# Side-chain swaps in a minibinder against a Variovorax protein

The target is an aspartate/ornithine carbamoyltransferase carbamoyl-P binding domain-containing protein from Variovorax.

Target sequence: MQRPHRTASLERHRTRRDGFHADALIAVKGRAARGPTLGDPMPVMPVPSTLSPFSVGRASPDTGEAAVAAQRWLAAAERLRAAFRIGAAGHPLVGKNLAVLQPSGATEASPLQCAATDLGARVAQVRLGEPPPTAADFAHIARMLGRFYDAIDASRLPQDAAAELQKHAGVPVYRGLGDGDHPVRALAAHMARQAGSDGDDLRFVLQALLVRTMT

Starting binder: MSDLEDAFDDFVDYALNDPDYTDAARQFFRDFIENSDLEAIIEFLEALERARRRSDDDGDGFEDFVRYFLRFGSDPADFPRFLEEFYRRRGRRR

Structure prediction before any mutation:
């Protein structure tokens, strides 16, 4: 089973009570002629230039695919936010291990680390030494990390080092999440404009990313 | 296909194929990775390649060394000492 089809919107609707069966059948038949073109069905999201392959390498020339992918990502983040607010957030990353590669001069925990920890993942810091490793060294490290971790956060590495890791790891590698033009920023900004936002929406966008790639 | 990659693949296969050691081996290597920098990790991989080559040359099983290290090793920095002790005790002390 390569790619589980996400049915991310299945929990948005409640079954109606006693009239559901008859009304739903009638509504489906009676509403089939409803206009197929509603106003603005999809938001316009910019195509990212610094994403990891699962987010950027699929940023195809077809803007329709990018819009659908962005809408699915947004919907997943919105469901995570709704669940969190009613205390129904789960821990879908229990048993998962995330490696975070840090250059010398370590920084504080990233938003991605926090997002993963909140979902039950174990996060490990991996320090990079002072002379930058060779490409061959990165290949060896990537293979080792891929055998023991479910994903690698390379957001704090130079893009060429992160690309080398991605070639060999065999697990998701997150790149460029701190860049201002990364699509996570646009999605978080969109959610922040929604009624009821608490201003913590980057968390849920990152959690949607983690769940999609680590499960 | 470097000898270093082959040694690592064999090491992991032996460590993770034994159900009595699989969880311990995973935790040991995650702990090693978390307490090391990249240079130390590369030095470990190079020492592992030397151990594999030595085992093949002497007819000793690299798998037996892996089990010995996982059982008695608590600090990857001691890997060269464990390598020398393994061959001294196993091959020379009959």
């Amino acid at each position: 089973m390569q790619r589980p089809h996400r049915t991310a919107s299945l929990e948005r609707h409640r079954t109606r009570r006693d009239g559901f069966h008859a009304d739903a059948l009638i509504a489906v038949k009676g509403r089939a002629a409803r206009g197929p073109t509603l106003g603005d069905p999809m938001p316009v999201m910019p195509v990212p230039s610094t994403l990891s392959p699962f987010s950027v390498g699929r940023a195809s020339p077809d803007t329709g695919e990018a819009a659908v992918a962005a809408q699915r990502w947004l919907a997943a983040a919105e469901r995570l936010r709704a669940a969190f607010r009613i205390g129904a957030a789960g821990h879908p990353l229990v048993g998962k291990n995330l490696a975070v590669l840090q250059p010398s001069g370590a920084t504080e925990a990233s938003p991605l680390q926090c997002a993963a920890t909140d979902l039950g993942a174990r996060v490990a810091q991996v320090r990079l030494g002072e002379p930058p490793p060779t490409a061959a060294d990165f290949a060896h490290i990537a293979r080792m990390l891929g055998r023991f971790y479910d994903a690698i956060d390379a957001s704090r590495l130079p893009q060429d080092a992160a690309a080398e890791l991605q070639k060999h790891a065999g697990v998701p590698v997150y790149r460029g999440l701190g860049d201002g033009d990364h699509p996570v920023r646009a999605l978080a900004a969109h959610m922040a404009r929604q009624a009821g936002s608490d201003g913590d929406d980057l968390r849920f966008v990152l959690q949607a990313l983690l769940v999609r790639t680590m499960t | 296909m470097s000898d270093l990659e082959d040694a690592f693949d064999d090491f992991v296969d032996y460590a993770l194929n034994d159900p009595d050691y699989t969880d311990a081996a995973r935790q040991f290597f995650r702990d090693f990775i978390e307490n090391s920098d990249l240079e130390a990790i590369i030095e470990f991989l190079e020492a592992l390649e030397r151990a594999r080559r030595r085992s093949d040359d002497d007819g000793d099983g690299f798998e037996d060394f892996v089990r010995y290290f996982l059982r008695f090793g608590s600090d990857p920095a001691d890997f060269p000492r464990f390598l020398e002790e393994f061959y001294r005790r196993r091959g020379r002390r009959r």

All structures and binding effects described here are computed predictions, not measurements.

## Design 1: F to Y at position 8

The starting binder is the first parent, and its F8 rests against target M144, R147 and F148. Predicted affinity drops with this swap, so the parent stays.

Y8 keeps those neighbors and hydrogen-bonds to the backbone of target M144, while the pose shifts. The new bond may not repay the cost of putting a polar group in a greasy patch.

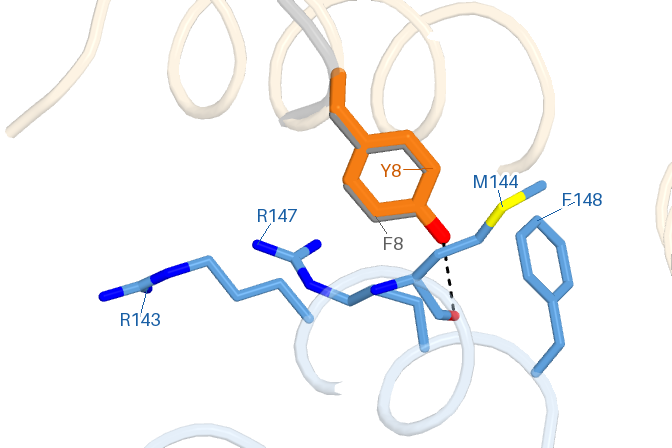
F to Y at position 8 beside target M144, R147 and F148, with the old side chain gray, the new one orange and target residues blue. Only one of the repeated predictions is pictured each time, with dashes for its possible hydrogen bonds; a bond that most other predictions lack is treated as absent in the text.

## Design 2: F to Y at position 29

Binder F29 leans on target F148. With tyrosine here, engagement likely fades sharply, and the swap is dropped.

No reliable pose emerges. One inference is that this nonpolar contact has no good place for a hydroxyl.

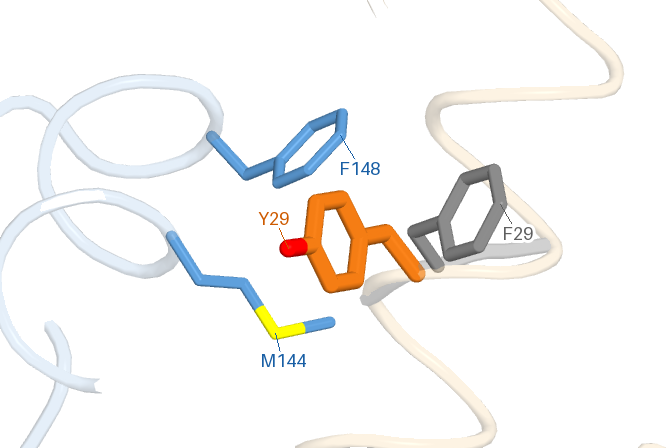
F to Y at position 29, overlaid on the parent's pose near target M144 and F148.

## Design 3: L to Q at position 4, F to N at 32, S to E at 36

Binder L4 touches target H140, F32 meets target M144, and loop residue S36 grazes target R127. What these swaps do is greatly reduce predicted binding, so none is kept.

The binder cannot be placed with confidence. Making two hydrophobic contacts polar is a plausible cause, though no swap is tested alone.

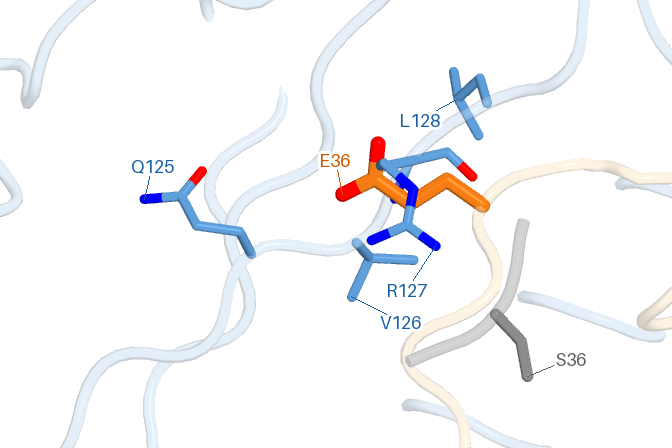
S to E at position 36, overlaid on the parent's pose near target Q125 to L128.

## Design 4: E to D at position 5

In the binder's first helix, E5 lies against target H140 and forms a salt bridge with target R143. All told, the variant is predicted to bind more strongly, and it becomes the parent.

D5 keeps the bridge and hydrogen-bonds to H140, so the shorter acid may fit this pair better. As the pose shifts, binder R30 gains a hydrogen bond to the backbone of target F148, while binder I41 leaves target I141.

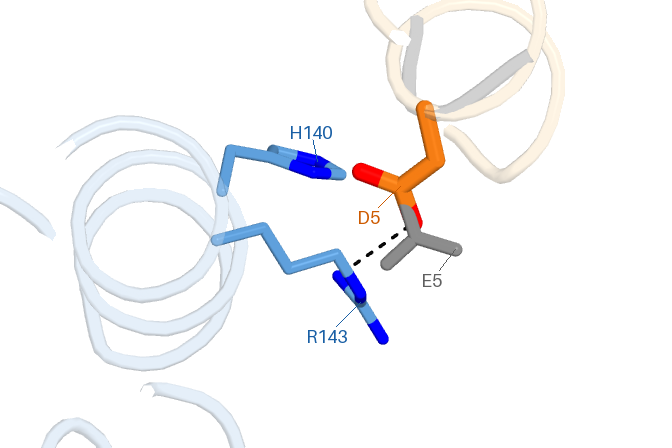
E to D at position 5, with target H140 and R143.

## Design 5: D to I at position 5, R to I at 30, L to T at 45

Binder D5 engages target H140 and R143, R30 contacts target N97, F148 and Y149, and L45 rests on target H140. With these swaps, the binder is expected to hold far less firmly, and the parent stays.

There is no trustworthy pose. Isoleucine cannot make the old side chains' polar bonds, which may contribute.

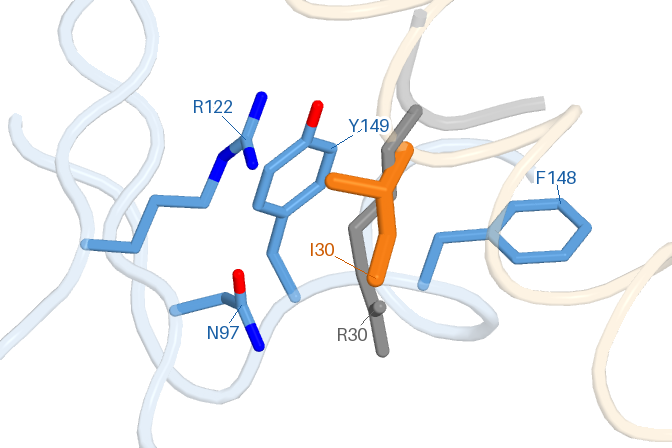
R to I at position 30, overlaid on the parent's pose near target N97, F148 and Y149.

## Design 6: L to P at position 4, D to E at 9, P to V at 76

Binder L4 touches target H140, D9 brushes target R147, and P76 has no stable target contact. Introducing the swaps decreases predicted affinity, so they are discarded.

E9 gains a salt bridge with R147, but P4 loses H140 and V76 stays unengaged. The lost packing, or proline's disturbance of the helix, may outweigh the bridge.

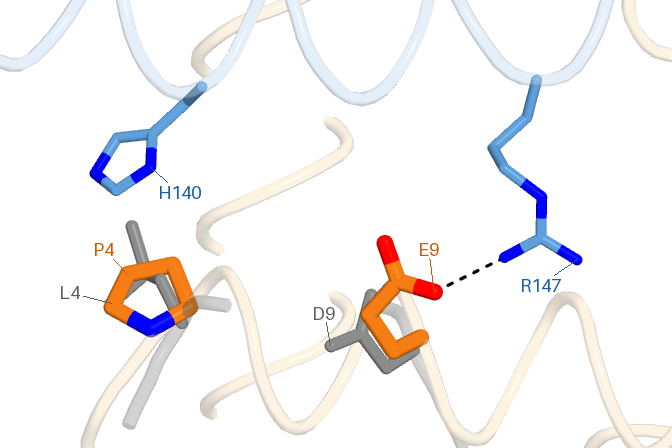
L to P at position 4 and D to E at 9, with target H140 and R147.

## Design 7: F to V at position 44

In the binder's third helix, F44 sits against target M144. Predicted affinity is essentially unaltered, and the parent stays.

V44 makes no lasting target contact, and the shifted pose loses the salt bridge from binder E34 to target R122. Neither interaction seems indispensable here.

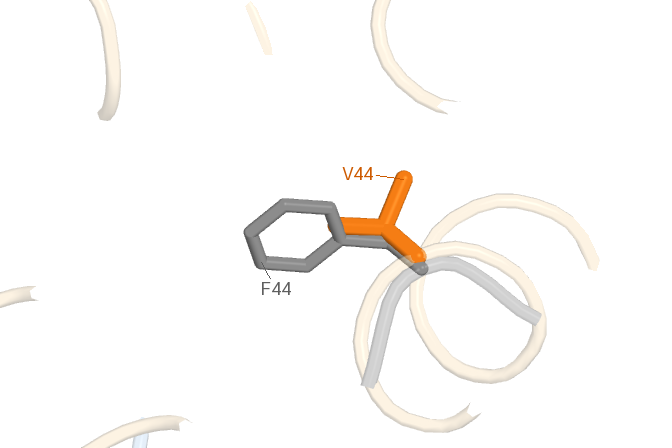
F to V at position 44, with no target residue near enough to draw.

## Design 8: N to E at position 17, R to K at 30, S to D at 36

Binder N17 has no regular target partner, R30 engages target N97, F148 and Y149, and S36 skims target R127. The variant's engagement likely fades greatly, so it is set aside.

K30 loses arginine's contacts, while E17 and D36 gain none. That loss may matter, but the blame cannot be assigned to one swap.

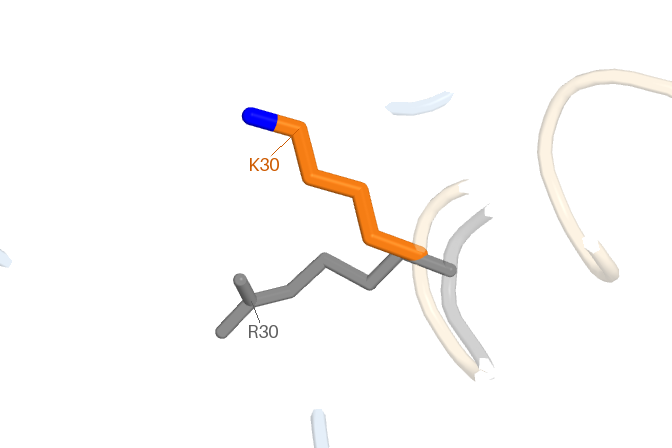
R to K at position 30, with no target residue close enough to show.

## Design 9: E to Y at position 34

In the binder's second helix, E34 pairs with the charge of target R122 and touches target A124. The swap, basically, cuts modelled binding severely and is dropped.

No dependable pose results. Since design 7 loses the same bridge harmlessly, tyrosine's bulk may be the greater problem.

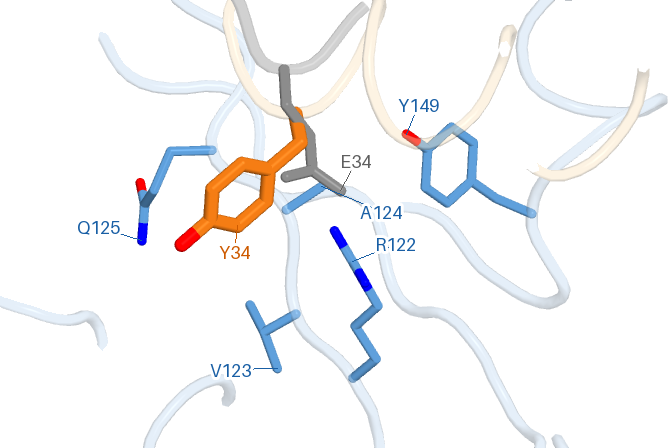
E to Y at position 34, overlaid on the parent's pose near target R122 and A124.

## Design 10: E to N at position 39

Binder E39 only just reaches target E130. Overall, the variant is predicted to bind more strongly, and it becomes the parent.

N39 hydrogen-bonds to the backbone of target P131. A neutral amide probably suits this loop because it can donate a hydrogen bond without repelling E130. In the shifted pose, binder L38 gains target V126 and binder I41 gains target I141 and L145, although the first helix loses contacts with target R147 and F148.

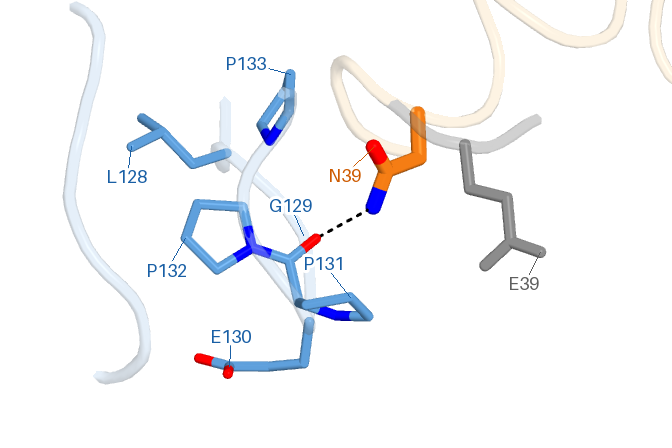
E to N at position 39, beside target L128 to P133.

## Design 11: L to E at positions 4 and 16, R to K at 30, R to Y at 71

Binder L4 touches target H140, L16 touches target F148, and R30 contacts target N97, F148 and Y149; R71 has no consistent partner. The modelled binder holds about as firmly with these swaps, and the parent stays.

The pose is different: E4 and E16 disengage, Y71 grazes target H13, and K30 still lies against F148 and Y149. Lysine thus seems tolerable in some settings.

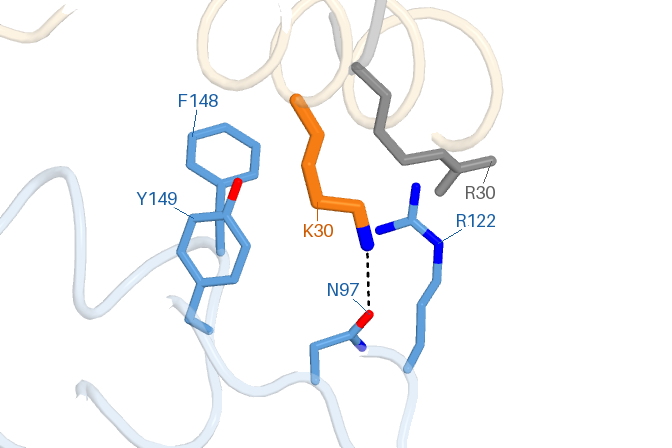
R to K at position 30, with target N97, R122, F148 and Y149.

## Design 12: F to M at position 29, E to D at 46, A to L at 47, R to E at 81

Of these binder residues, only F29 steadily touches the target, at F148. Introducing the swaps increases predicted affinity, and all four carry forward.

M29 keeps that contact, and the others remain unengaged. Binder L38 gains target L101, and binder N39 gains target P133. Flexible, nonpolar methionine may settle where tyrosine cannot, though the credit belongs to the group.

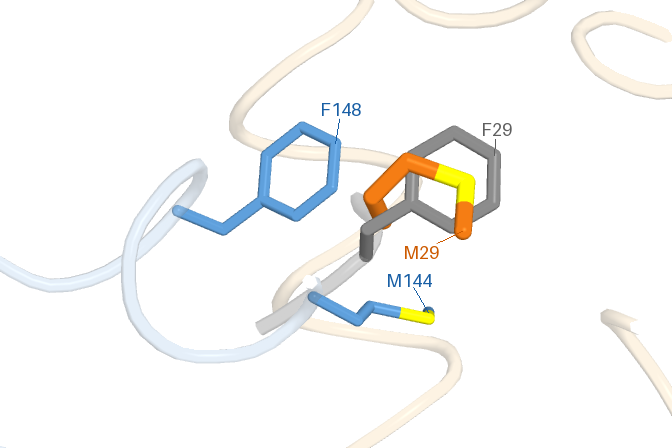
F to M at position 29, with target M144 and F148.

## Design 13: I to L at position 42

Binder I42 lies against target D137 and I141. Expected affinity is about the same, so the parent stays.

L42 touches the same pair, suggesting that this surface accepts either branching pattern.

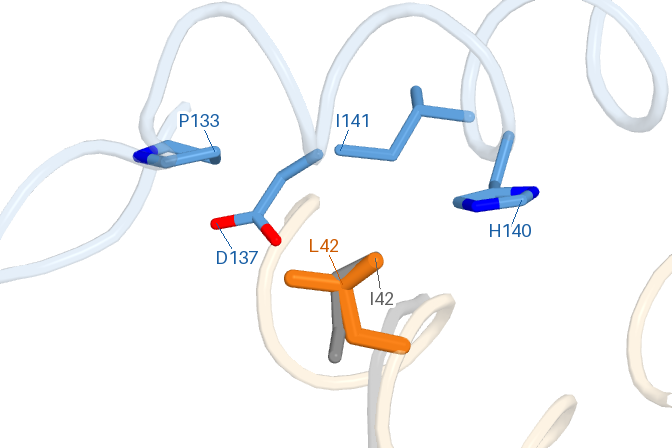
I to L at position 42, with target D137 and I141.

## Design 14: E to P at position 34

Binder E34 still bridges to target R122 and rests on target A124. Engagement likely falls steeply, and the swap is discarded.

P34 keeps A124 but loses the bridge, and the binder sits differently. Proline lacks a backbone amide hydrogen and may distort the second helix.

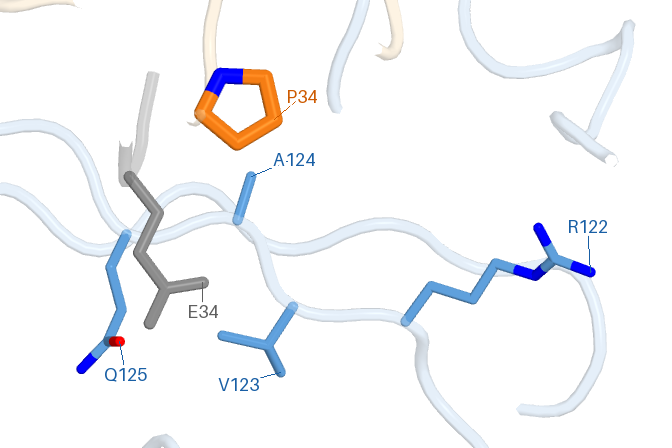
E to P at position 34, beside target R122 to Q125.

## Design 15: D to E at position 5, F to H at 8, L to V at 38, G to A at 91

Binder D5 engages target H140 and R143, and F8 covers target M144, R147 and F148. Binder L38 nestles among target L101, V126, L128, P133, F138 and I141, while G91 has no stable partner. Altogether, the variant is predicted to bind far more weakly, and the parent stays.

In a different pose, V38 keeps its backbone bond to target R127 but loses L101, V126 and F138. E5 loses the H140 hydrogen bond, H8 meets target R143 and M144, and A91 stays unengaged. An underfilled hydrophobic pocket is one possible cause.

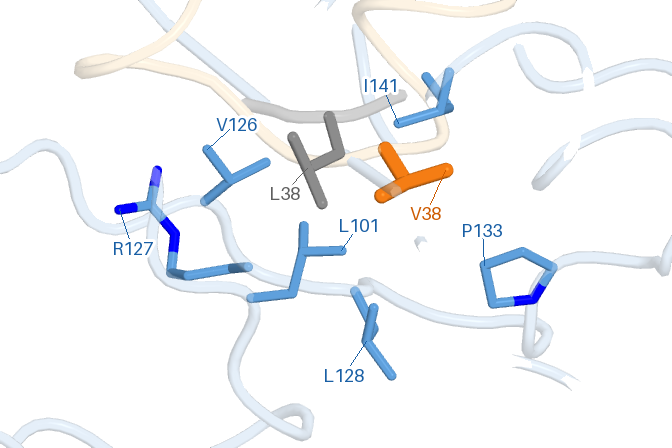
L to V at position 38, with target L101, V126, R127, L128 and I141.

## Design 16: F to L at position 8, E to D at 43, R to E at 67

Binder F8 contacts target M144, R147 and F148, R67 touches target F20, and E43 has no lasting contact. With these swaps, the binder is predicted to hold more firmly, and all three are kept.

L8 lies against target R143 and M144, E67 brushes target R6, and D43 stays unengaged. Target R147 gains a salt bridge with binder D9 and loses a close like-charge pairing with binder R26. Better charge matching may help, though no swap is isolated.

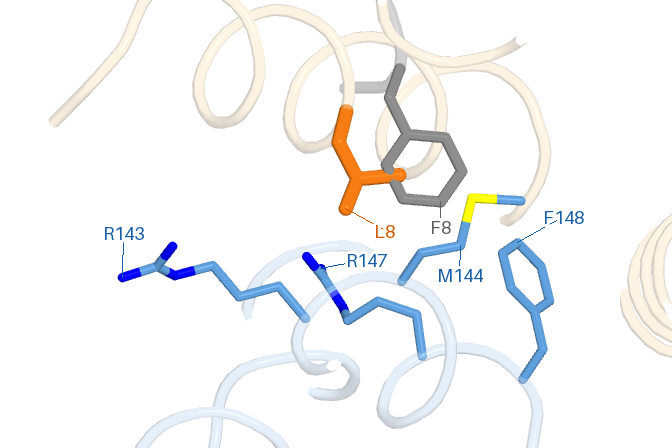
F to L at position 8, with target R143, M144, R147 and F148.

## What this target wants

Design 16 is the overall best, with far better predicted binding than the start. It combines the swaps of designs 4, 10, 12 and 16.

Final binder: MSDLDDALDDFVDYALNDPDYTDAARQFMRDFIENSDLNAIIDFLDLLERARRRSDDDGDGFEDFVEYFLRFGSDPADFPEFLEEFYRRRGRRR

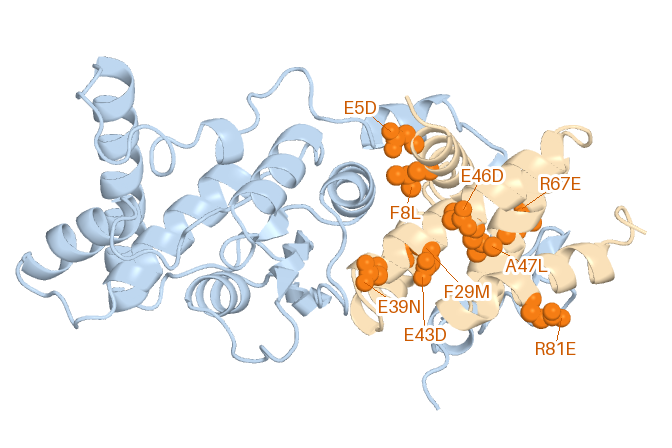
The final complex, with the target pale blue, the binder pale orange and side chains that differ from the start as orange spheres.

The predictions favor a hydrophobic center: binder L8 on target M144, M29 on target F148, and I33, L38 and I41 across the surface formed by target V126, I141 and L145. Binder position 42 accepts isoleucine or leucine.

Around that center, they favor well-placed polar groups. Single swaps support a short acid at binder position 5, facing target H140 and R143, and a neutral amide at 39, facing the backbone of target P131. Glutamate is preferred at 34, beside target R122. Arginine at 30 bonds to target N97 and the F148 backbone, though its importance is less certain.

The predictions disfavor tyrosine at binder positions 8, 29 and 34, and proline at 34. More tentatively, grouped swaps argue against shrinking L38, making F32 polar, or placing an acid at 36 or proline at 4.